Designing a minibinder against a DUF1844 domain-containing protein

The surface that the binder covers is formed by two helical stretches of the target and a proline-rich loop, with hydrophobic side chains in the middle and several acidic ones along the edge. The target is a DUF1844 domain-containing protein from a Deltaproteobacteria bacterium, and the binder is a helical miniprotein of 82 residues.

Target sequence: MPEAEASPASNDTQAQPQETQAFKAFSQGREAAPEITFSTFVVGLSTQALVHLGELPDPHTNQPAADLSAAQQLIDIIAMLEQKTRGNLDRDEQTMLEAILFELRMKYVERARH

Starting binder: MEELTKSELLEMIIEAFMTFLRIILKALKAKKDDDDDDDDDDEEIVEALKVEFASYAKQVLPDVDEDELKEIFEEEYEELRA

Modelled complex:
Amino acid sequence: MPEAEASPASNDTQAQPQETQAFKAFSQGREAAPEITFSTFVVGLSTQALVHLGELPDPHTNQPAADLSAAQQLIDIIAMLEQKTRGNLDRDEQTMLEAILFELRMKYVERARH
Amino acid sequence: MEELTKSELLEMIIEAFMTFLRIILKALKAKKDDDDDDDDDDEEIVEALKVEFASYAKQVLPDVDEDELKEIFEEEYEELRA
């Protein structure tokens, strides 16, 4: 019975008293860092792809600059996520992922034509 | 020319995120004619985009207030829904 009954077992399943309180204290000190979900992860990757497509300014230089090789790599990562998660996303997640991938590919093609 | 004024940088960021949002919302609405569900279905995704917009725009324009950035996003989002 090593980890018998994980959650509901004898102990408090949620481990909430320790980790959640510490996280809550830190969160209040730094404006509610966004919760990581599949949606926020994909949006973050697509934002980086937009930077490399020159659609967003690079926060390091505050200027747009295309790096099509990096953009292609990020688009390929997002496409791999779509394949690996097929059948495991809810409808909204799947729809968002497909829409983002479509838009990034269209922008890549337009940028590559120049 | 690297004029890239703060106003121009903000416009770039707004346009890029609203283009993304428009494409995503259109795809989400193409599911059904359940008009009521459209708003509930996309709240998590819209929130993710708003948070990313504000976070990214703050990196580029650190002087702009984060609450103001979120209000700008919400006004643009309301126009897309209209």

The binder's first helix runs from the target loop at L56 to P64 across to the target helix bearing D92, M96, I100 and E103. Its second helix crosses target S39, T40 and V43 and returns to the same loop. Every structure and every effect on binding described here is predicted by computer, and none is measured.

Each mutant is made from the parent, meaning the best design so far, and compared with it. Target residues are always labelled as such, and all others belong to the binder.

1. L28V is predicted to bind far more weakly than the starting design. In the first helix, L28 rests against target D92 and T95, whereas the shorter valine reaches only the threonine. The nearby salt bridge from K31 to target D92 also disappears, as does the contact of I23 with target A99, suggesting that this end of the helix loosens.

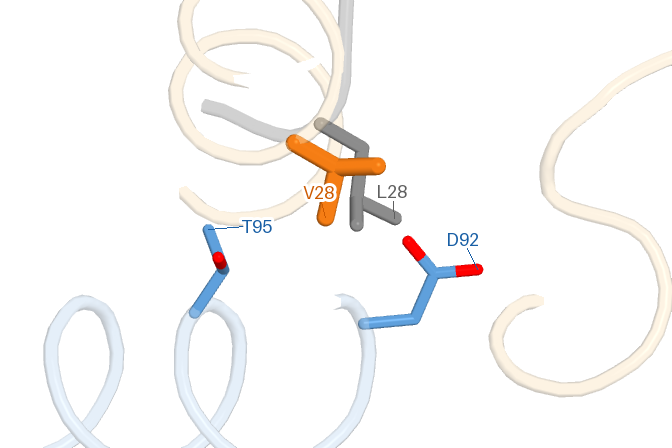
L28V beside target D92 and T95, with the old side chain in gray, the new one in orange and the target's residues in blue. Only one of the repeated predictions is pictured each time, with dashes for its possible hydrogen bonds; the text counts only contacts that most of the models share.

2. With E2K, the modelled interface improves. This position near the amino terminus only grazes target Q63 with either side chain, so its own contacts do not explain the gain. Elsewhere, E52 meets target G44 and Q59 meets target P59, while K31 loses its salt bridge to target D92. This mutant becomes the parent.

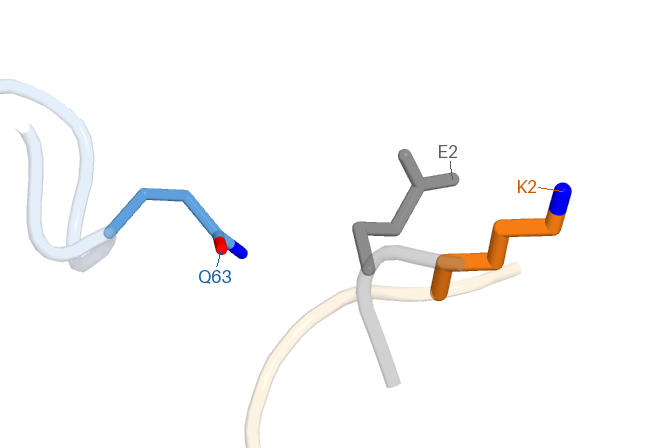
E2K shown with target Q63.

3. L49E is strongly disfavored by the calculation. L49, in the second helix, lies against target V43. The glutamate instead forms a salt bridge with target K84, and the binder sits differently on the target. A charge is probably a poor match for the hydrophobic spot that leucine covers.

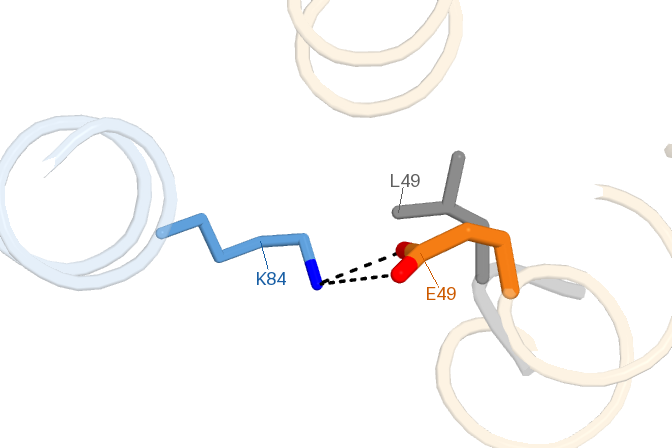
L49E and target K84, with the parent laid onto the mutant's pose.

4. Y56F makes a much poorer predicted binder. From the second helix, the tyrosine nestles among target V51, L56, P57 and P59 and donates a hydrogen bond to the backbone of target P57. Phenylalanine keeps the ring but lacks the hydroxyl, and the mutant cannot be placed reliably on the target. This parent appears to depend on that bond.

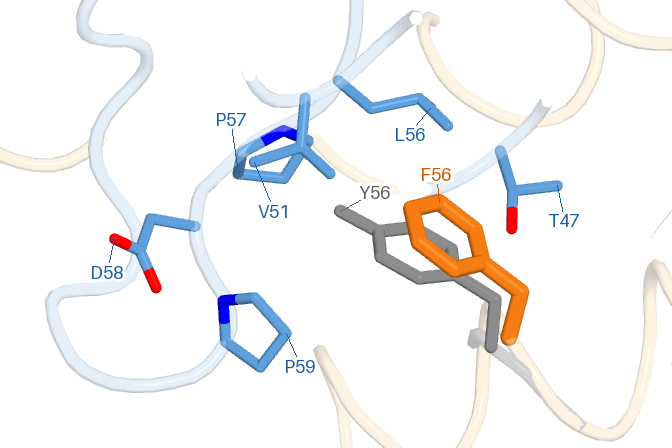
Y56F laid onto the parent's pose, among target T47, V51, L56, P57, D58 and P59.

5. Together, K32R, D40P and E52Q leave predicted binding about the same. Positions 32 and 40 lie in the loop after the first helix and make no lasting contact before or after. Glutamine at 52 keeps the glutamate's contacts with target V43 and G44, though not with target T40, so the charge seems dispensable. The replacements are not kept.

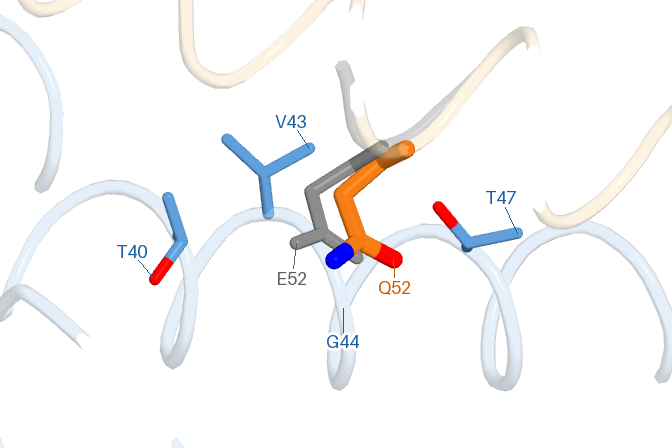
E52Q next to target T40, V43, G44 and T47.

6. When L49F is combined with Y56F, the modelled interface deteriorates sharply. The parent's contacts from L49 to target V43 and from Y56 to the target loop give way to an uncertain placement. Since Y56F does this alone, little can be learned here about phenylalanine at 49.

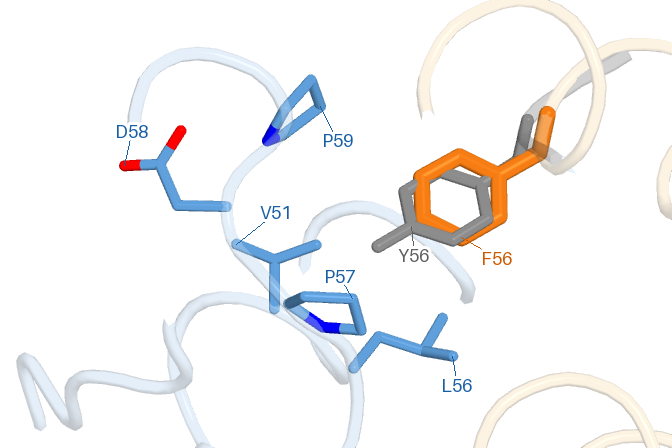
Y56F laid onto the parent's pose, with target V51, L56, P57, D58 and P59.

7. The pair E52Q and Y56F is predicted to bind much more weakly. Both positions face the target from the second helix in the parent, but no dependable complex emerges for the mutant. E52Q is tolerated in mutant 5, which points to the missing tyrosine hydroxyl as the likelier cause.

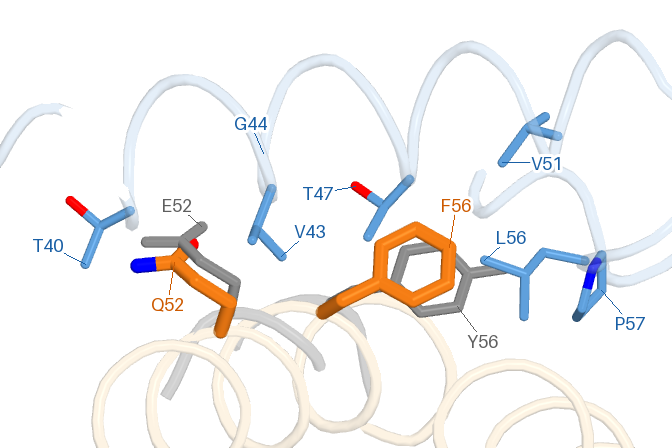
Y56F and E52Q laid onto the parent's pose, with target T40, V43, G44, T47, V51, L56 and P57.

8. The calculation heavily disfavors I23T with Y56F. In the parent, I23 leans from the first helix onto target E103, and threonine offers less hydrocarbon for that contact. The mutant has no well-defined binding position, however, and any cost of I23T cannot be separated from that of Y56F.

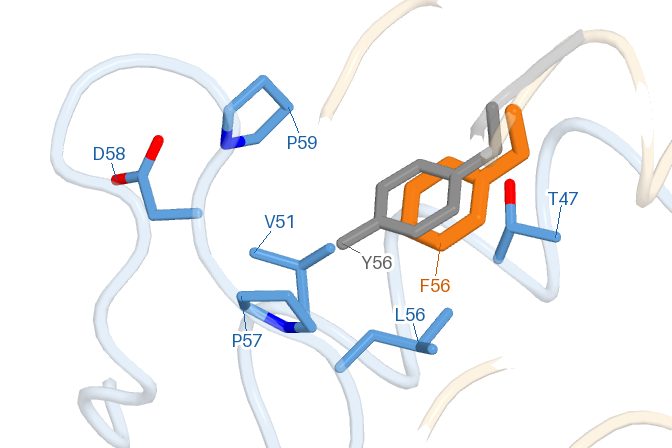
Y56F superimposed on the parent's pose, near target T47, V51, L56, P57, D58 and P59.

9. Y56H is a far poorer predicted binder, with no trustworthy placement on the target. Histidine can donate a hydrogen bond, but it is shorter and more polar than tyrosine. It probably neither reaches the backbone of target P57 nor suits target V51 and L56 as well.

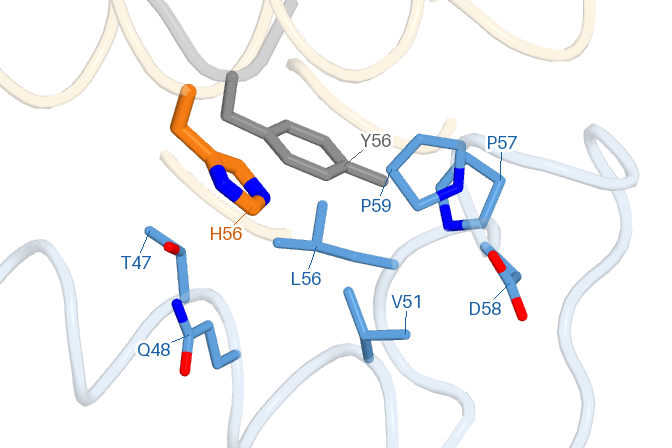
Y56H laid onto the parent's pose, with target T47, Q48, V51, L56, P57, D58 and P59.

10. With T19H and A27N, both in the first helix, the modelled interface deteriorates greatly. T19 touches target E103, and histidine adds a hydrogen bond to it and a contact with target K107. A27 only skims target T95 and A99, while asparagine presses against the latter. These added contacts do not explain the loss, though taking polar groups out of water may cost more than they return.

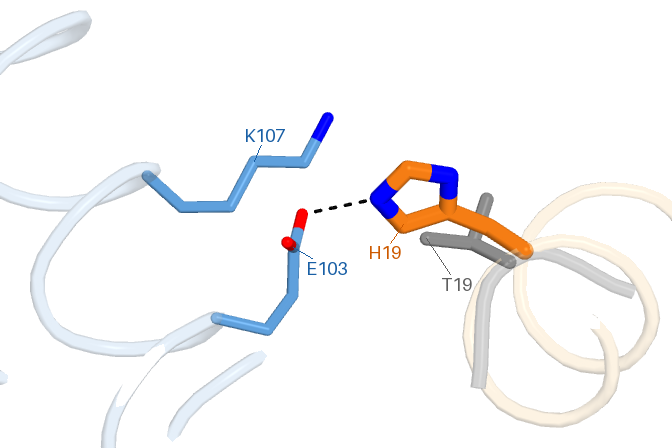
T19H beside target E103 and K107.

11. The mutant carrying E3V, Y56F and Q59E is predicted to bind far more weakly. In the parent, E3 brushes target Q63 and Q59 lies against target P59, so all three replacements face the target loop. The mutant's position is too uncertain for its contacts to be read, and Y56F alone could account for that.

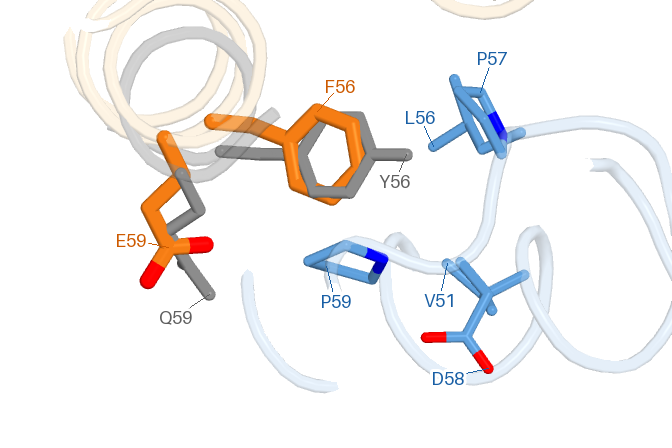
Y56F and Q59E laid onto the parent's pose, with target V51, L56, P57, D58 and P59.

12. A27H is disfavored by the calculation. Histidine makes fuller contact with target A99 than alanine does, but the second helix changes its contacts too: E52 trades target T40 and G44 for a hydrogen bond to target T47, and F53 leaves target V43. Taken with mutant 10, this suggests that position 27 is best kept small.

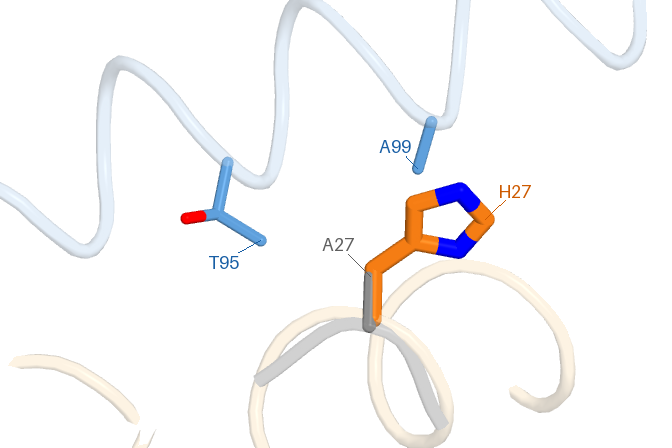
A27H beside target T95 and A99.

13. Combining I13F and F53L gives a much poorer predicted binder. In the parent, I13 in the first helix touches target L56, and F53 in the second covers target V43 and T47. The mutant finds no reliable position although both residues stay hydrophobic. Shape presumably matters, but either replacement could be responsible.

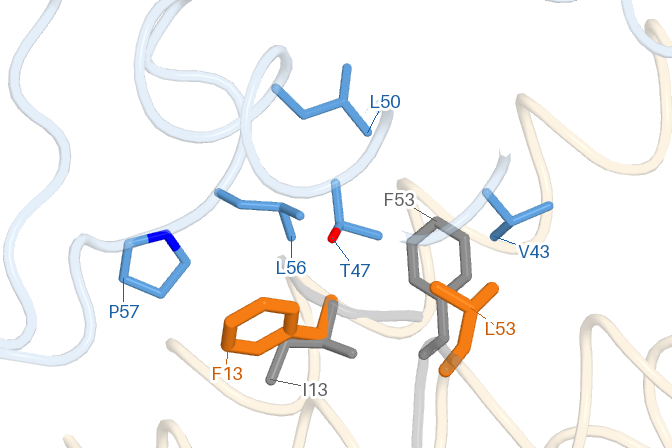
F53L and I13F laid onto the parent's pose, with target V43, T47, L50, L56 and P57.

14. With L9Q, I24V and L49F, the binder is predicted to bind more tightly. Early in the first helix, glutamine at 9 retains leucine's contacts with target P57 and N62 and adds a hydrogen bond to the backbone of the latter. Nearby, the backbone of L4 gains a hydrogen bond to target Q63. V24 keeps target M96 but loses target I100, and F49 covers target V43 as leucine does. A firmer hold on the target loop is a plausible explanation, although no replacement is tested alone. All three pass into the new parent.

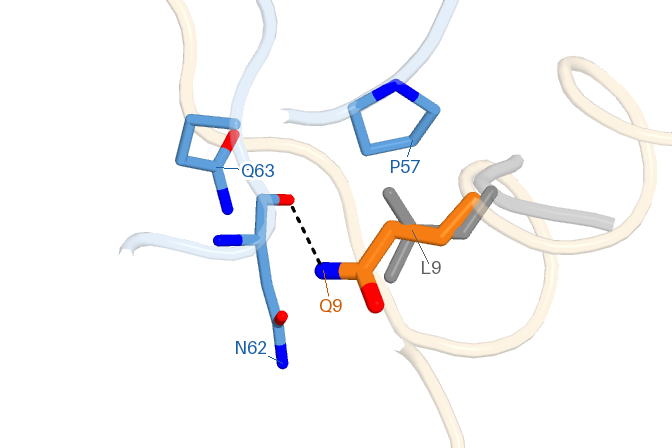
L9Q with target P57, N62 and Q63.

15. L28V, E52Q and D67E make little difference to the modelled interface, and the parent stays. V28 again loses target D92, Q52 adds a hydrogen bond to the backbone of target T40, and position 67 in the third helix has no stable contact either way. The large penalty of mutant 1 is absent, perhaps because the accompanying replacements or the changed parent offset it.

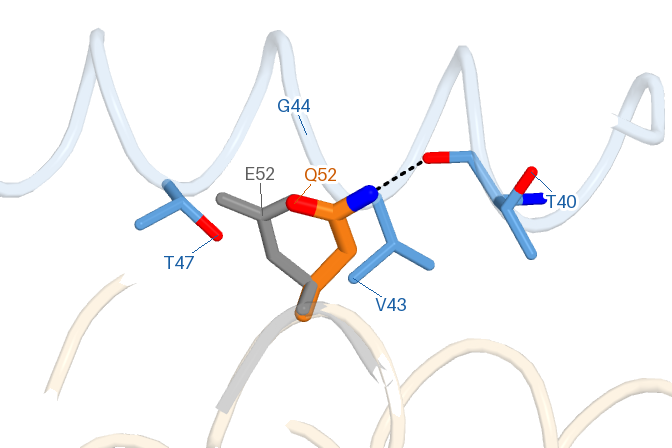
E52Q shown with target T40, V43, G44 and T47.

16. F20L with Y56F is favored by the calculation. In the middle of the first helix, leucine at 20 keeps target I100 and E103 but gives up target L50 and L104, while V24 regains target I100. F56 retains the tyrosine's contacts with target T47, V51, L56, P57 and P59, without its hydrogen bond. The bonds to the target loop gained in mutant 14 may make the hydroxyl unnecessary, or the smaller residue at 20 may let the helices settle differently. A replacement's effect evidently depends on the sequence around it. Both are carried forward in the new parent.

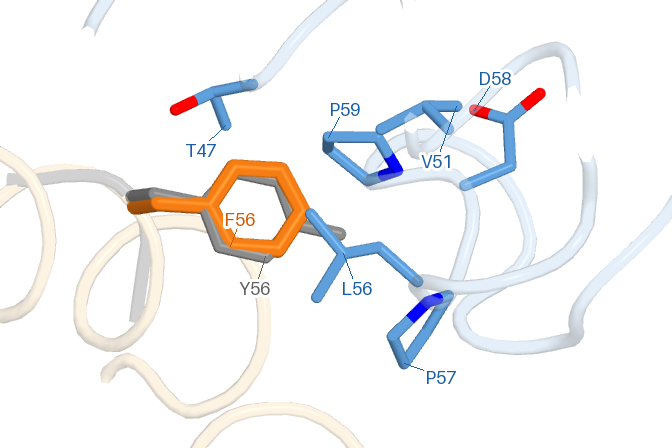
Y56F among target T47, V51, L56, P57, D58 and P59.

17. Predicted binding is essentially unchanged by L28V, K31R and K32R. Valine here keeps both target D92 and T95. Where K31 simply touches target T95, arginine adds a hydrogen bond to it and a salt bridge to target E98, and R32 newly pairs with target D92. Salt bridges at the rim compete with water, which may be why they bring no net gain. The parent is retained.

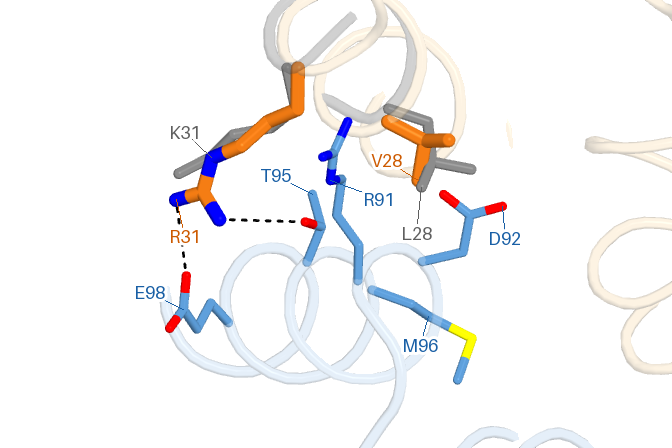
K31R and L28V with target R91, D92, T95, M96 and E98.

18. T19S is neither favored nor disfavored by the calculation, and is not adopted. In this parent, threonine makes only glancing contact with target E103, and serine makes none that persists. The missing methyl group seems to contribute little.

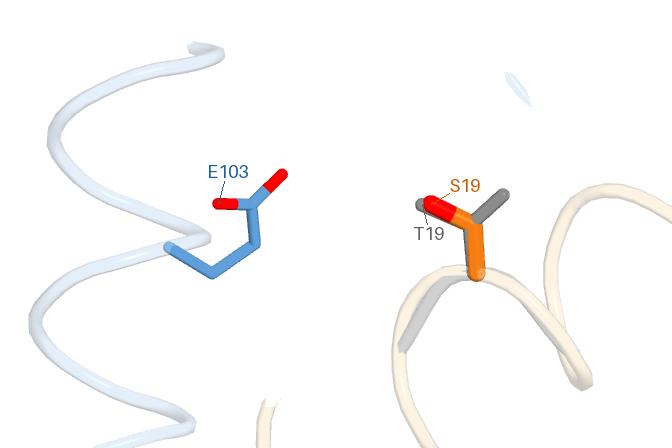
T19S near target E103.

19. With L20Q, the modelled interface deteriorates severely. Leucine lies against target I100 and E103, whereas the glutamine mutant cannot be positioned with any certainty. The two side chains are similar in size, so the likely trouble is a polar amide at a site that accepts the hydrophobic leucine and phenylalanine.

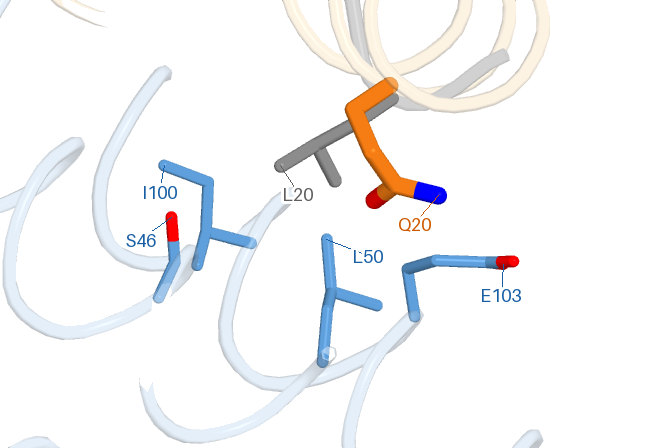
L20Q laid onto the parent's pose, with target S46, L50, I100 and E103.

The best design overall is mutant 16, which carries E2K, L9Q, F20L, I24V, L49F and Y56F. It is a far better predicted binder than the starting design, and its interface is modelled with confidence.

Final binder: MKELTKSEQLEMIIEAFMTLLRIVLKALKAKKDDDDDDDDDDEEIVEAFKVEFASFAKQVLPDVDEDELKEIFEEEYEELRA

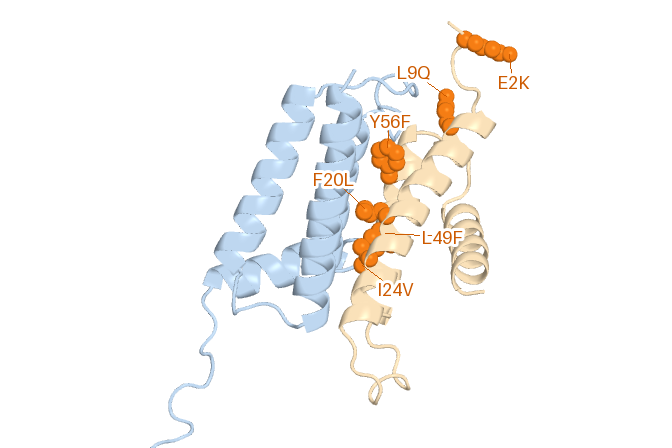
The whole final complex, with the target in pale blue, the binder in pale orange and the side chains that differ from the start as orange spheres.

Against this target, the predictions favor a hydrophobic face that spans the loop and both helices. M12, I13, A16, F17, F56 and V60 gather around target L56 and P57. L20 and V24 cover target M96 and I100, with L28 reaching target D92 and T95, and a leucine or phenylalanine at 49 covers target V43. Along the target loop, the favored design adds hydrogen bonds to target N62 and Q63, from Q9 and the backbones of L4 and V60. Position 56 calls for a large aromatic side chain: tyrosine suits the earlier parents, while phenylalanine is favored only alongside F20L and the replacements of mutant 14. Lysine is preferred to glutamate at position 2, for reasons the contacts leave open.

The predictions disfavor glutamine at 20, glutamate at 49, histidine at 56, added bulk at 27, and the joint reshaping of 13 and 53. Extra salt bridges at the rim bring no evident benefit, so the better predicted binders are those that keep the center nonpolar and well fitted while holding the target loop with hydrogen bonds.